The target is a YmaF family protein from Sporomusaceae: MFMKEEDRKGPVMDERDTCRELVHVHIYQTITQVADGHNHSILGVSAPARMTNGTHVHCLKGRTSFVEGHWHAYDVYTGPAVSMGDGTHIHYYNGTTSEVEDHEHDFSGATNVAPDIIRAQVKNNLPREDEE

The starting binder is an antibody Fv: VH: EVQLQQSGPELVQPGASVKISCKTSGYTFTDDDMHWVKQSHGKSLEWIGGIDPDDGDTSYKQSFKDKATLTVDKSSSTAYMELNSLTSEDSAVYYCATGNPKYWGQGTLVTVSA VL: DILLTQSPAILSVSPGERVSFSCRASQSVYDFLHWFQQRINGSPRLLIEYTSKSVSGIPSRFSGSGSGTDFTLTINSVESEDIADYYCQQAFSLKNTFGSGTKLEIK

A model of the two together, with the target as the first chain:
Amino acid sequence: MFMKEEDRKGPVMDERDTCRELVHVHIYQTITQVADGHNHSILGVSAPARMTNGTHVHCLKGRTSFVEGHWHAYDVYTGPAVSMGDGTHIHYYNGTTSEVEDHEHDFSGATNVAPDIIRAQVKNNLPREDEE
Amino acid sequence: EVQLQQSGPELVQPGASVKISCKTSGYTFTDDDMHWVKQSHGKSLEWIGGIDPDDGDTSYKQSFKDKATLTVDKSSSTAYMELNSLTSEDSAVYYCATGNPKYWGQGTLVTVSA
Amino acid sequence: DILLTQSPAILSVSPGERVSFSCRASQSVYDFLHWFQQRINGSPRLLIEYTSKSVSGIPSRFSGSGSGTDFTLTINSVESEDIADYYCQQAFSLKNTFGSGTKLEIK
Repeated sequence: MFMKEEDRKGPVMDERDTCRELVHVHIYQTITQVADGHNHSILGVSAPARMTNGTHVHCLKGRTSFVEGHWHAYDVYTGPAVSMGDGTHIHYYNGTTSEVEDHEHDFSGATNVAPDIIRAQVKNNLPREDEE
Repeated sequence: EVQLQQSGPELVQPGASVKISCKTSGYTFTDDDMHWVKQSHGKSLEWIGGIDPDDGDTSYKQSFKDKATLTVDKSSSTAYMELNSLTSEDSAVYYCATGNPKYWGQGTLVTVSA
Repeated sequence: DILLTQSPAILSVSPGERVSFSCRASQSVYDFLHWFQQRINGSPRLLIEYTSKSVSGIPSRFSGSGSGTDFTLTINSVESEDIADYYCQQAFSLKNTFGSGTKLEIK
């Protein structure tokens, strides 16, 4: 059973439930393609899951490493979850950085693993005997 | 069973707006996003946009960004799409859909008459 | 945006024949490609999900294959009720896209 009132931007509408799902994130790292004679490293932690199409994706947003006197911004969504078959999953991603000094960099990769999302009605809340 | 029940047909004049509803039942409304799809007569399916019913976050196909506005009402488990500044090019059947999408509404015919 | 190209636009076959529908993506969508059937005056119906996974309630004569950028829907013995339009849809990108469709006609 999962509990937690999640941190939401919109109004909380009639929510008195315990935790409905595990919030998870992924670590990701990659190296951009070479452009303008150099590349950059990307390392970060994704945003929490966004549910779509019966599965989920994550936003990857941040700055590249500082190389040749600059950095680039990136802001992309991953593709959907790819199951590893053991209760964990990864996400592939493809993106292009912001343009700085008349160039940009393509990048791609896969996130590290994270546990699968578990929907409400699972045994996670310890002391209360709510319905189901 | 999962059901998506859309509002009925609309016959409207050019320049007007319409708001189409999609009332859901049989699943937890906030468990997946809602998509909207346009189909002009005899044409292919065209994705308009999607909305996360949990926080109202939206994404749109660029050509619909200034045409469509997606909203939700969590208390009634209902999604809405408003189409503004209607022209004859907006005459079509509009669908709501969820899942991957496995579940589709019945479609809402919008006819913009001259 | 990921462009999906379906070919041919129209397939005309006899009952009992094997038919294949092609869908090509402008970039890899891995296996996040779904197939839909739409009969006249009907809503789209999910036939195959994730390239090749069967969907409950769909006849076993429907199958899917492919990966990356090239995908195929196959009906191994066409029946008269299969007259419909067929669409592929990619769900790799958050901004989903549909193919232009292939119309199946039965001679």

The starting site has a polar end and a more hydrophobic end. The heavy chain hydrogen-bonds to target T52, N53 and G54, where a strand runs into a loop, and forms salt bridges with target R50 and R119. The light chain also reaches target N53, but mostly lays aromatic and aliphatic side chains against a surface that includes target Y77, P80, V82 and Y92. Numbering is sequential along each chain, with no antibody scheme applied. All structures and outcomes here are computed, and none is measured in an experiment.

The first mutant is heavy-chain D31W + light-chain L94M. In the parent, meaning the best design so far, the aspartate forms a salt bridge and a backbone hydrogen bond with target R119, while the leucine rests against target R50, T52 and Y77. Predicted binding is essentially unchanged, so the parent stays. The tryptophan still lies against R119 without the polar bonds, and the methionine touches target R50, V57 and Y77. Both substitutions may be tolerated, although opposing effects could also cancel.

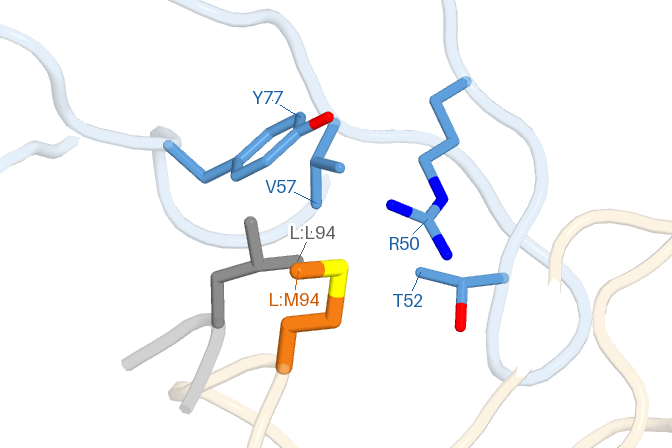
Light-chain L94M beside target R50, T52, V57 and Y77, with the old side chain in gray, the new one in orange and target residues in blue. The close-ups each come from a single predicted structure, whose polar contacts are dashed; the text follows the consensus of the predictions, so the two can differ.

Heavy-chain D33M + light-chain L94N replaces that same leucine, along with an aspartate that hydrogen-bonds to target T52 and the backbone of target N53. This mutant is far less likely to bind, by the model, and is dropped. No reliable complex emerges. Lost hydrogen bonds and lost hydrophobic contact are both plausible causes, but the pair cannot separate them.

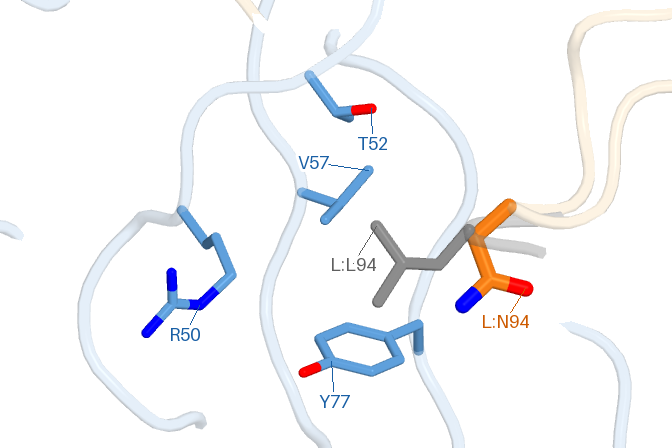
Light-chain L94N with target R50, T52, V57 and Y77.

Heavy-chain D32S changes a CDR-H1 residue that hydrogen-bonds to the backbone of target N53 and G54. The substitution is expected to hurt and is not kept. The model cannot place this mutant with confidence. Serine, being shorter and uncharged, may be a poorer partner for those backbone groups.

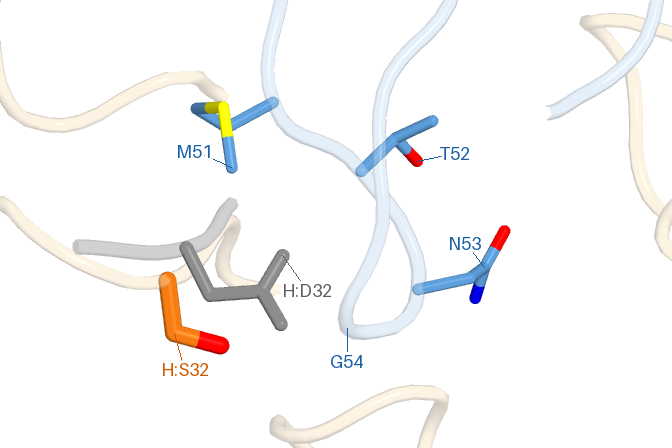
Heavy-chain D32S laid onto the parent's pose, with target M51, T52, N53 and G54.

Next is heavy-chain D31S + light-chain D31F. The heavy-chain aspartate pairs with target R119, whereas the light-chain one has no consistent partner. Predicted binding is improved, and this mutant becomes the parent. The serine gives up R119 and only grazes target G54, while the phenylalanine lies against target V82, P127, R128 and E129. The Fv also shifts: light-chain Y30 and the backbone of light-chain S28 now hydrogen-bond to target N94, and Y30 also bonds to the backbone of target Y93. Some heavy-chain bonds to target N53 and G54 disappear. The new aromatic contact is a likely source of the gain, though the two substitutions are not tested separately.

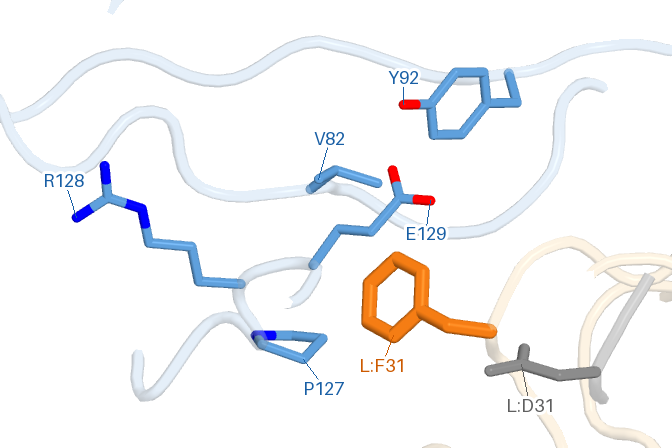
Light-chain D31F with target V82, Y92, P127, R128 and E129.

Heavy-chain D33M + light-chain Y30I alters both ends of the site. The aspartate bonds to target T52 and N53, and the tyrosine sits against target Y92 and N94 while making the hydrogen bonds just described. The pair is computed to be strongly unfavorable and is discarded. There is no trustworthy pose to inspect, but neither hydrophobic replacement can reproduce the old side-chain hydrogen bonds, which may explain the loss.

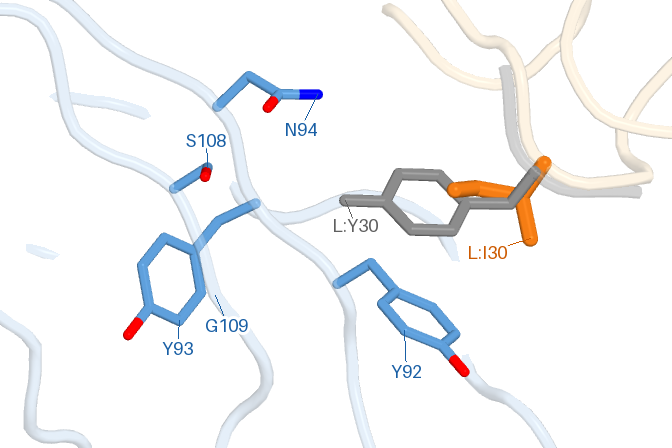
Light-chain Y30I with target Y92, Y93, N94, S108 and G109.

Light-chain Y30S changes only the tyrosine that engages target Y92, Y93 and N94. Predicted binding is sharply reduced, and the parent stands. Serine makes no lasting contact, the Fv moves, and light-chain S28 loses its bond to N94. Heavy-chain D32 picks up contacts with target T52 and N53, apparently without compensating. A hydroxyl alone seems insufficient: the ring probably supplies both contact surface and the reach to deliver that hydroxyl to the strand.

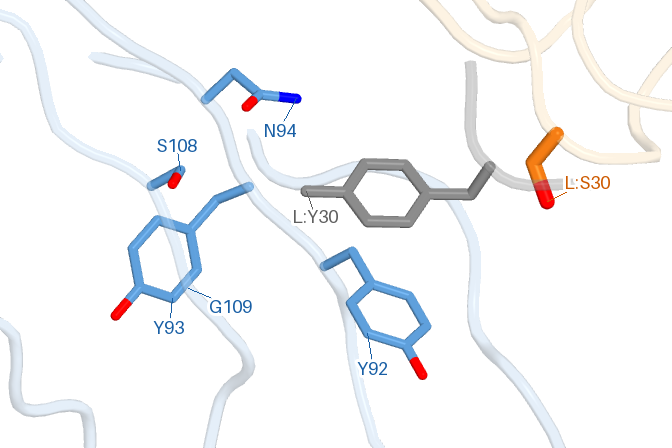
Light-chain Y30S with target Y92, Y93, N94, S108 and G109.

Light-chain F32L+Y50N replaces two rings, the phenylalanine on target P80 and V82 and the tyrosine on target P127. This is expected to be a much weaker binder, so neither substitution is retained. The pose changes, and neither new residue keeps a stable hold on the target. Aromatic faces pack well against proline rings, so losing that pairing at either position could be responsible.

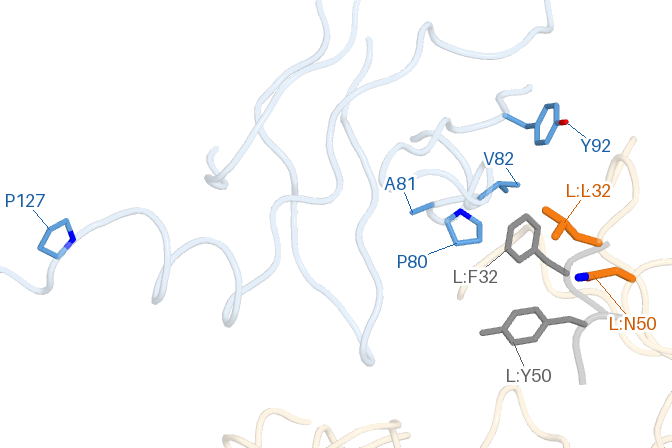
Light-chain F32L+Y50N with target P80, A81, V82, Y92 and P127.

Light-chain F32S+L94W shrinks the residue on target P80 and V82 and enlarges the one on target T52 and Y77. The combination is computed to be unfavorable and is set aside. The serine touches only P80, and the tryptophan finds no steady contact despite its size. In the shifted pose, heavy-chain D57 also loses its salt bridge to target R50. A poorer shape match at one or both positions is a reasonable reading.

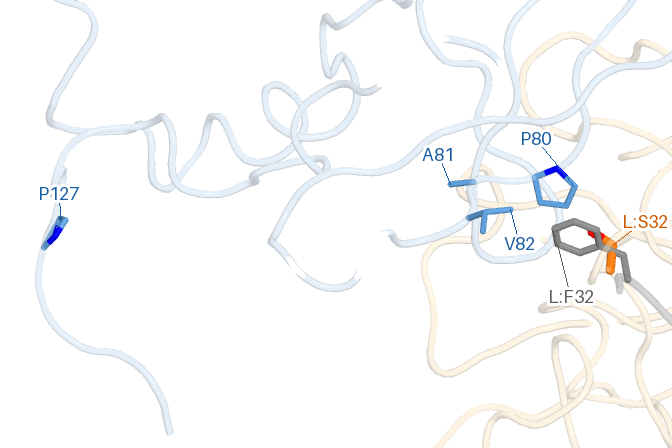
Light-chain F32S with target P80, A81, V82 and P127.

Heavy-chain S59R changes a CDR-H2 serine that has no regular contact with the target. The mutant is more likely to bind, by the model, and takes over as the parent. The contacts do not explain why. The arginine sits near target R50, a like charge that would ordinarily repel it, and heavy-chain D33 loses its bond to the backbone of target N53.

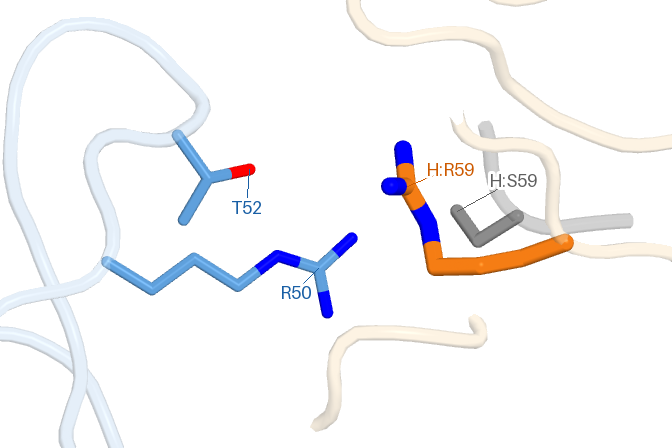
Heavy-chain S59R with target R50 and T52.

In heavy-chain H35Q + light-chain Y30Q, glutamines replace a histidine that hydrogen-bonds to target N53 and the tyrosine on target Y92 and N94. The pair is expected to hurt badly and is not carried forward. Heavy-chain Q35 preserves the N53 bond, but light-chain Q30 keeps only the Y92 contact. As the Fv moves, light-chain S28 and F92 also lose contacts along that strand. The tyrosine's removal is the likelier cause, given the Y30S result, although H35Q may contribute.

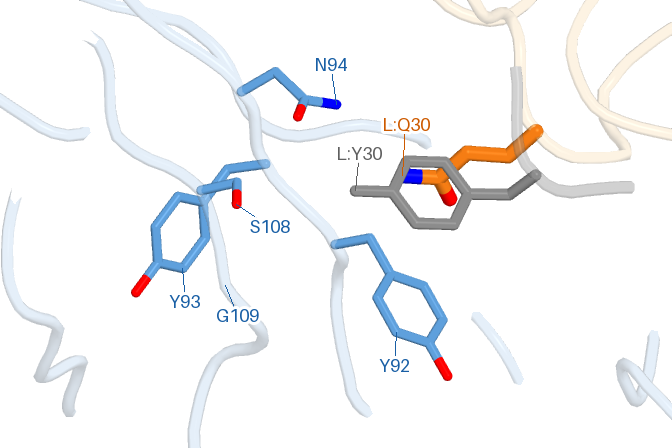
Light-chain Y30Q with target Y92, Y93, N94, S108 and G109.

Heavy-chain G99V+P101L changes two CDR-H3 residues, neither in steady contact with the target in this parent. The result is expected to be a stronger binder and becomes the new parent. The new side chains do not engage the target either. Elsewhere, heavy-chain D33 regains its bond to the backbone of target N53, and light-chain Q27 gains one to target N94. Glycine and proline strongly influence backbone shape, so an indirect effect through loop conformation or packing between the chains is plausible. Neither substitution can be credited alone.

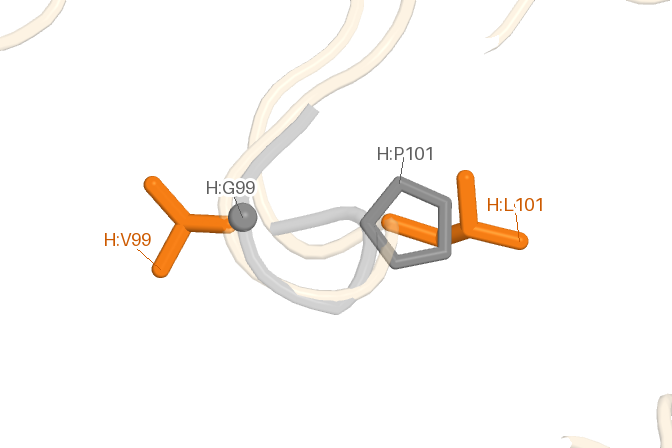
Heavy-chain G99V+P101L, with no target residue near enough to be drawn.

Light-chain L94N now appears by itself, at a leucine that touches target T52, V57 and Y77. Predicted binding is reduced, so the leucine stays. Asparagine makes no persistent contact, and neighboring packing is lost between heavy-chain D33 and T52 and between light-chain F92 and target N94. Because the two side chains are broadly similar in shape, the result suggests that this patch prefers a nonpolar partner.

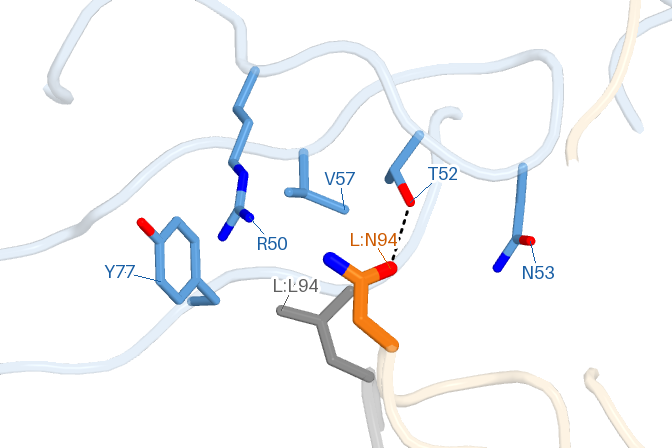
Light-chain L94N with target R50, T52, N53, V57 and Y77.

Light-chain F31Y adds a hydroxyl to the ring lying against target V82, P127, R128 and E129. It is computed to be unfavorable, and the parent is kept. The tyrosine retains only V82, and light-chain Y50 loses its contact with P127. The hydroxyl may not fit, or may be costly to bury, against this target loop.

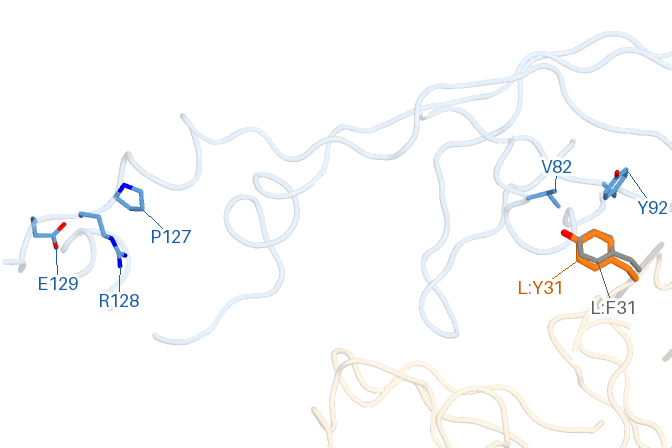
Light-chain F31Y with target V82, Y92, P127, R128 and E129.

Light-chain Y30A+F92N replaces the tyrosine on target Y92 through N94 and a phenylalanine that covers the same stretch plus target G79. By the model, this mutant is much less likely to bind, and it goes no further. It yields no dependable structure. Removing both rings probably leaves the strand poorly covered, but since losing the tyrosine alone is already costly in Y30S, the share due to F92N is unknown.

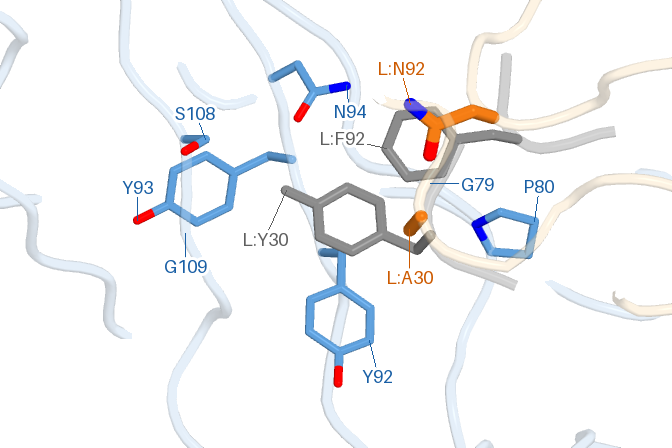
Light-chain Y30A+F92N laid onto the parent's pose, with target G79, P80, Y92, Y93, N94, S108 and G109.

Light-chain F32K puts lysine in place of the ring on target P80 and V82. Predicted binding is greatly reduced, and the phenylalanine remains. The model settles on no convincing arrangement. A flexible, charged side chain is presumably a poor match for this nonpolar patch, consistent with the other mutants that lose this ring.

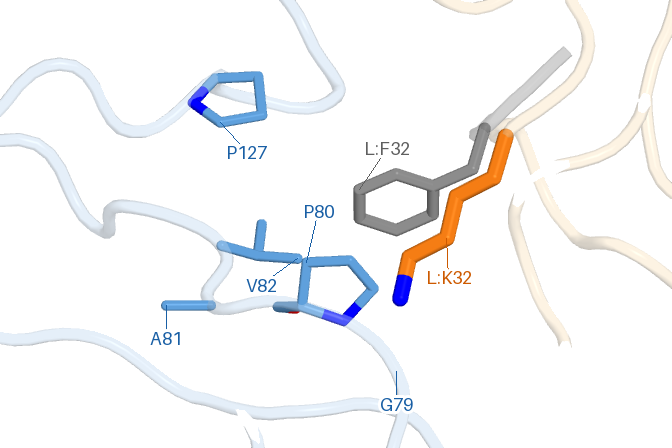
Light-chain F32K laid onto the parent's pose, with target G79, P80, A81, V82 and P127.

Heavy-chain D57Y replaces the aspartate that forms a salt bridge with target R50. Predicted binding is about unchanged, so the parent is retained. The tyrosine rests against R50, heavy-chain D52 and D55 form salt bridges with that arginine, and heavy-chain R59 is no longer close to it. The acidic neighbors in CDR-H2 appear able to cover for the missing charge.

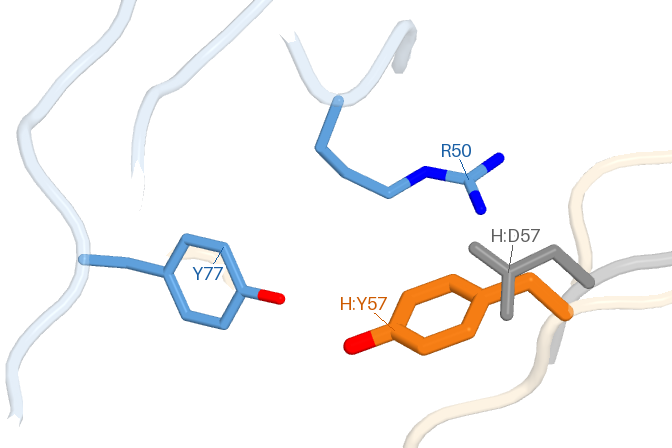
Heavy-chain D57Y with target R50 and Y77.

The best design overall carries heavy-chain D31S+S59R+G99V+P101L and light-chain D31F. Its interface is confidently modelled, and it is expected to be a much stronger binder than the starting Fv.

Its sequence is: VH: EVQLQQSGPELVQPGASVKISCKTSGYTFTSDDMHWVKQSHGKSLEWIGGIDPDDGDTRYKQSFKDKATLTVDKSSSTAYMELNSLTSEDSAVYYCATVNLKYWGQGTLVTVSA VL: DILLTQSPAILSVSPGERVSFSCRASQSVYFFLHWFQQRINGSPRLLIEYTSKSVSGIPSRFSGSGSGTDFTLTINSVESEDIADYYCQQAFSLKNTFGSGTKLEIK

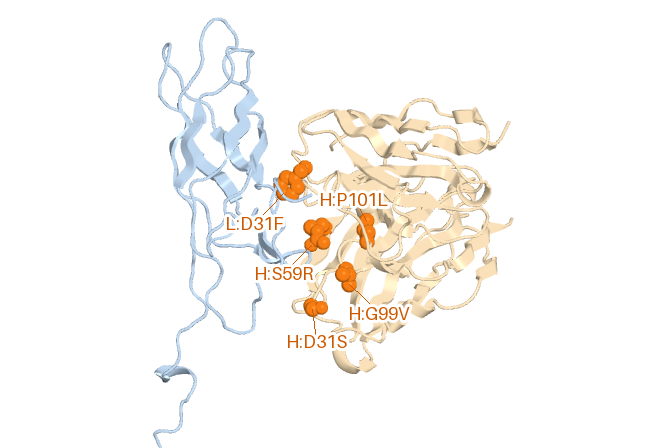
The whole final complex, with the target in pale blue, the binder in pale orange and the side chains that differ from the start as orange spheres.

Against this target, the predictions chiefly favor an aromatic light-chain surface. Light-chain Y30 supplies a ring and a hydroxyl for the target strand from Y92 to N94, with light-chain F92 alongside and light-chain Q27 and S28 adding hydrogen bonds. Phenylalanine is favored at light-chain position 31, against target V82 and P127 through E129, and at position 32, against target P80 and V82. Light-chain position 94 suits a medium-sized nonpolar residue, leucine or possibly methionine, facing target V57 and Y77.

At the polar end, the predictions favor keeping heavy-chain D32, and the best design retains heavy-chain D33 and H35 as hydrogen-bond partners for the target's T52–N53 segment. Acidic CDR-H2 residues meet target R50, though the charge need not come from heavy-chain position 57. Heavy-chain R59 and the V99/L101 pair are favored without a direct contact to explain them, and the salt bridge to target R119 appears dispensable. The changes to avoid, by the model, are removing the rings at light-chain positions 30 and 32, adding a hydroxyl to light-chain F31, and putting a polar residue such as asparagine at light-chain position 94.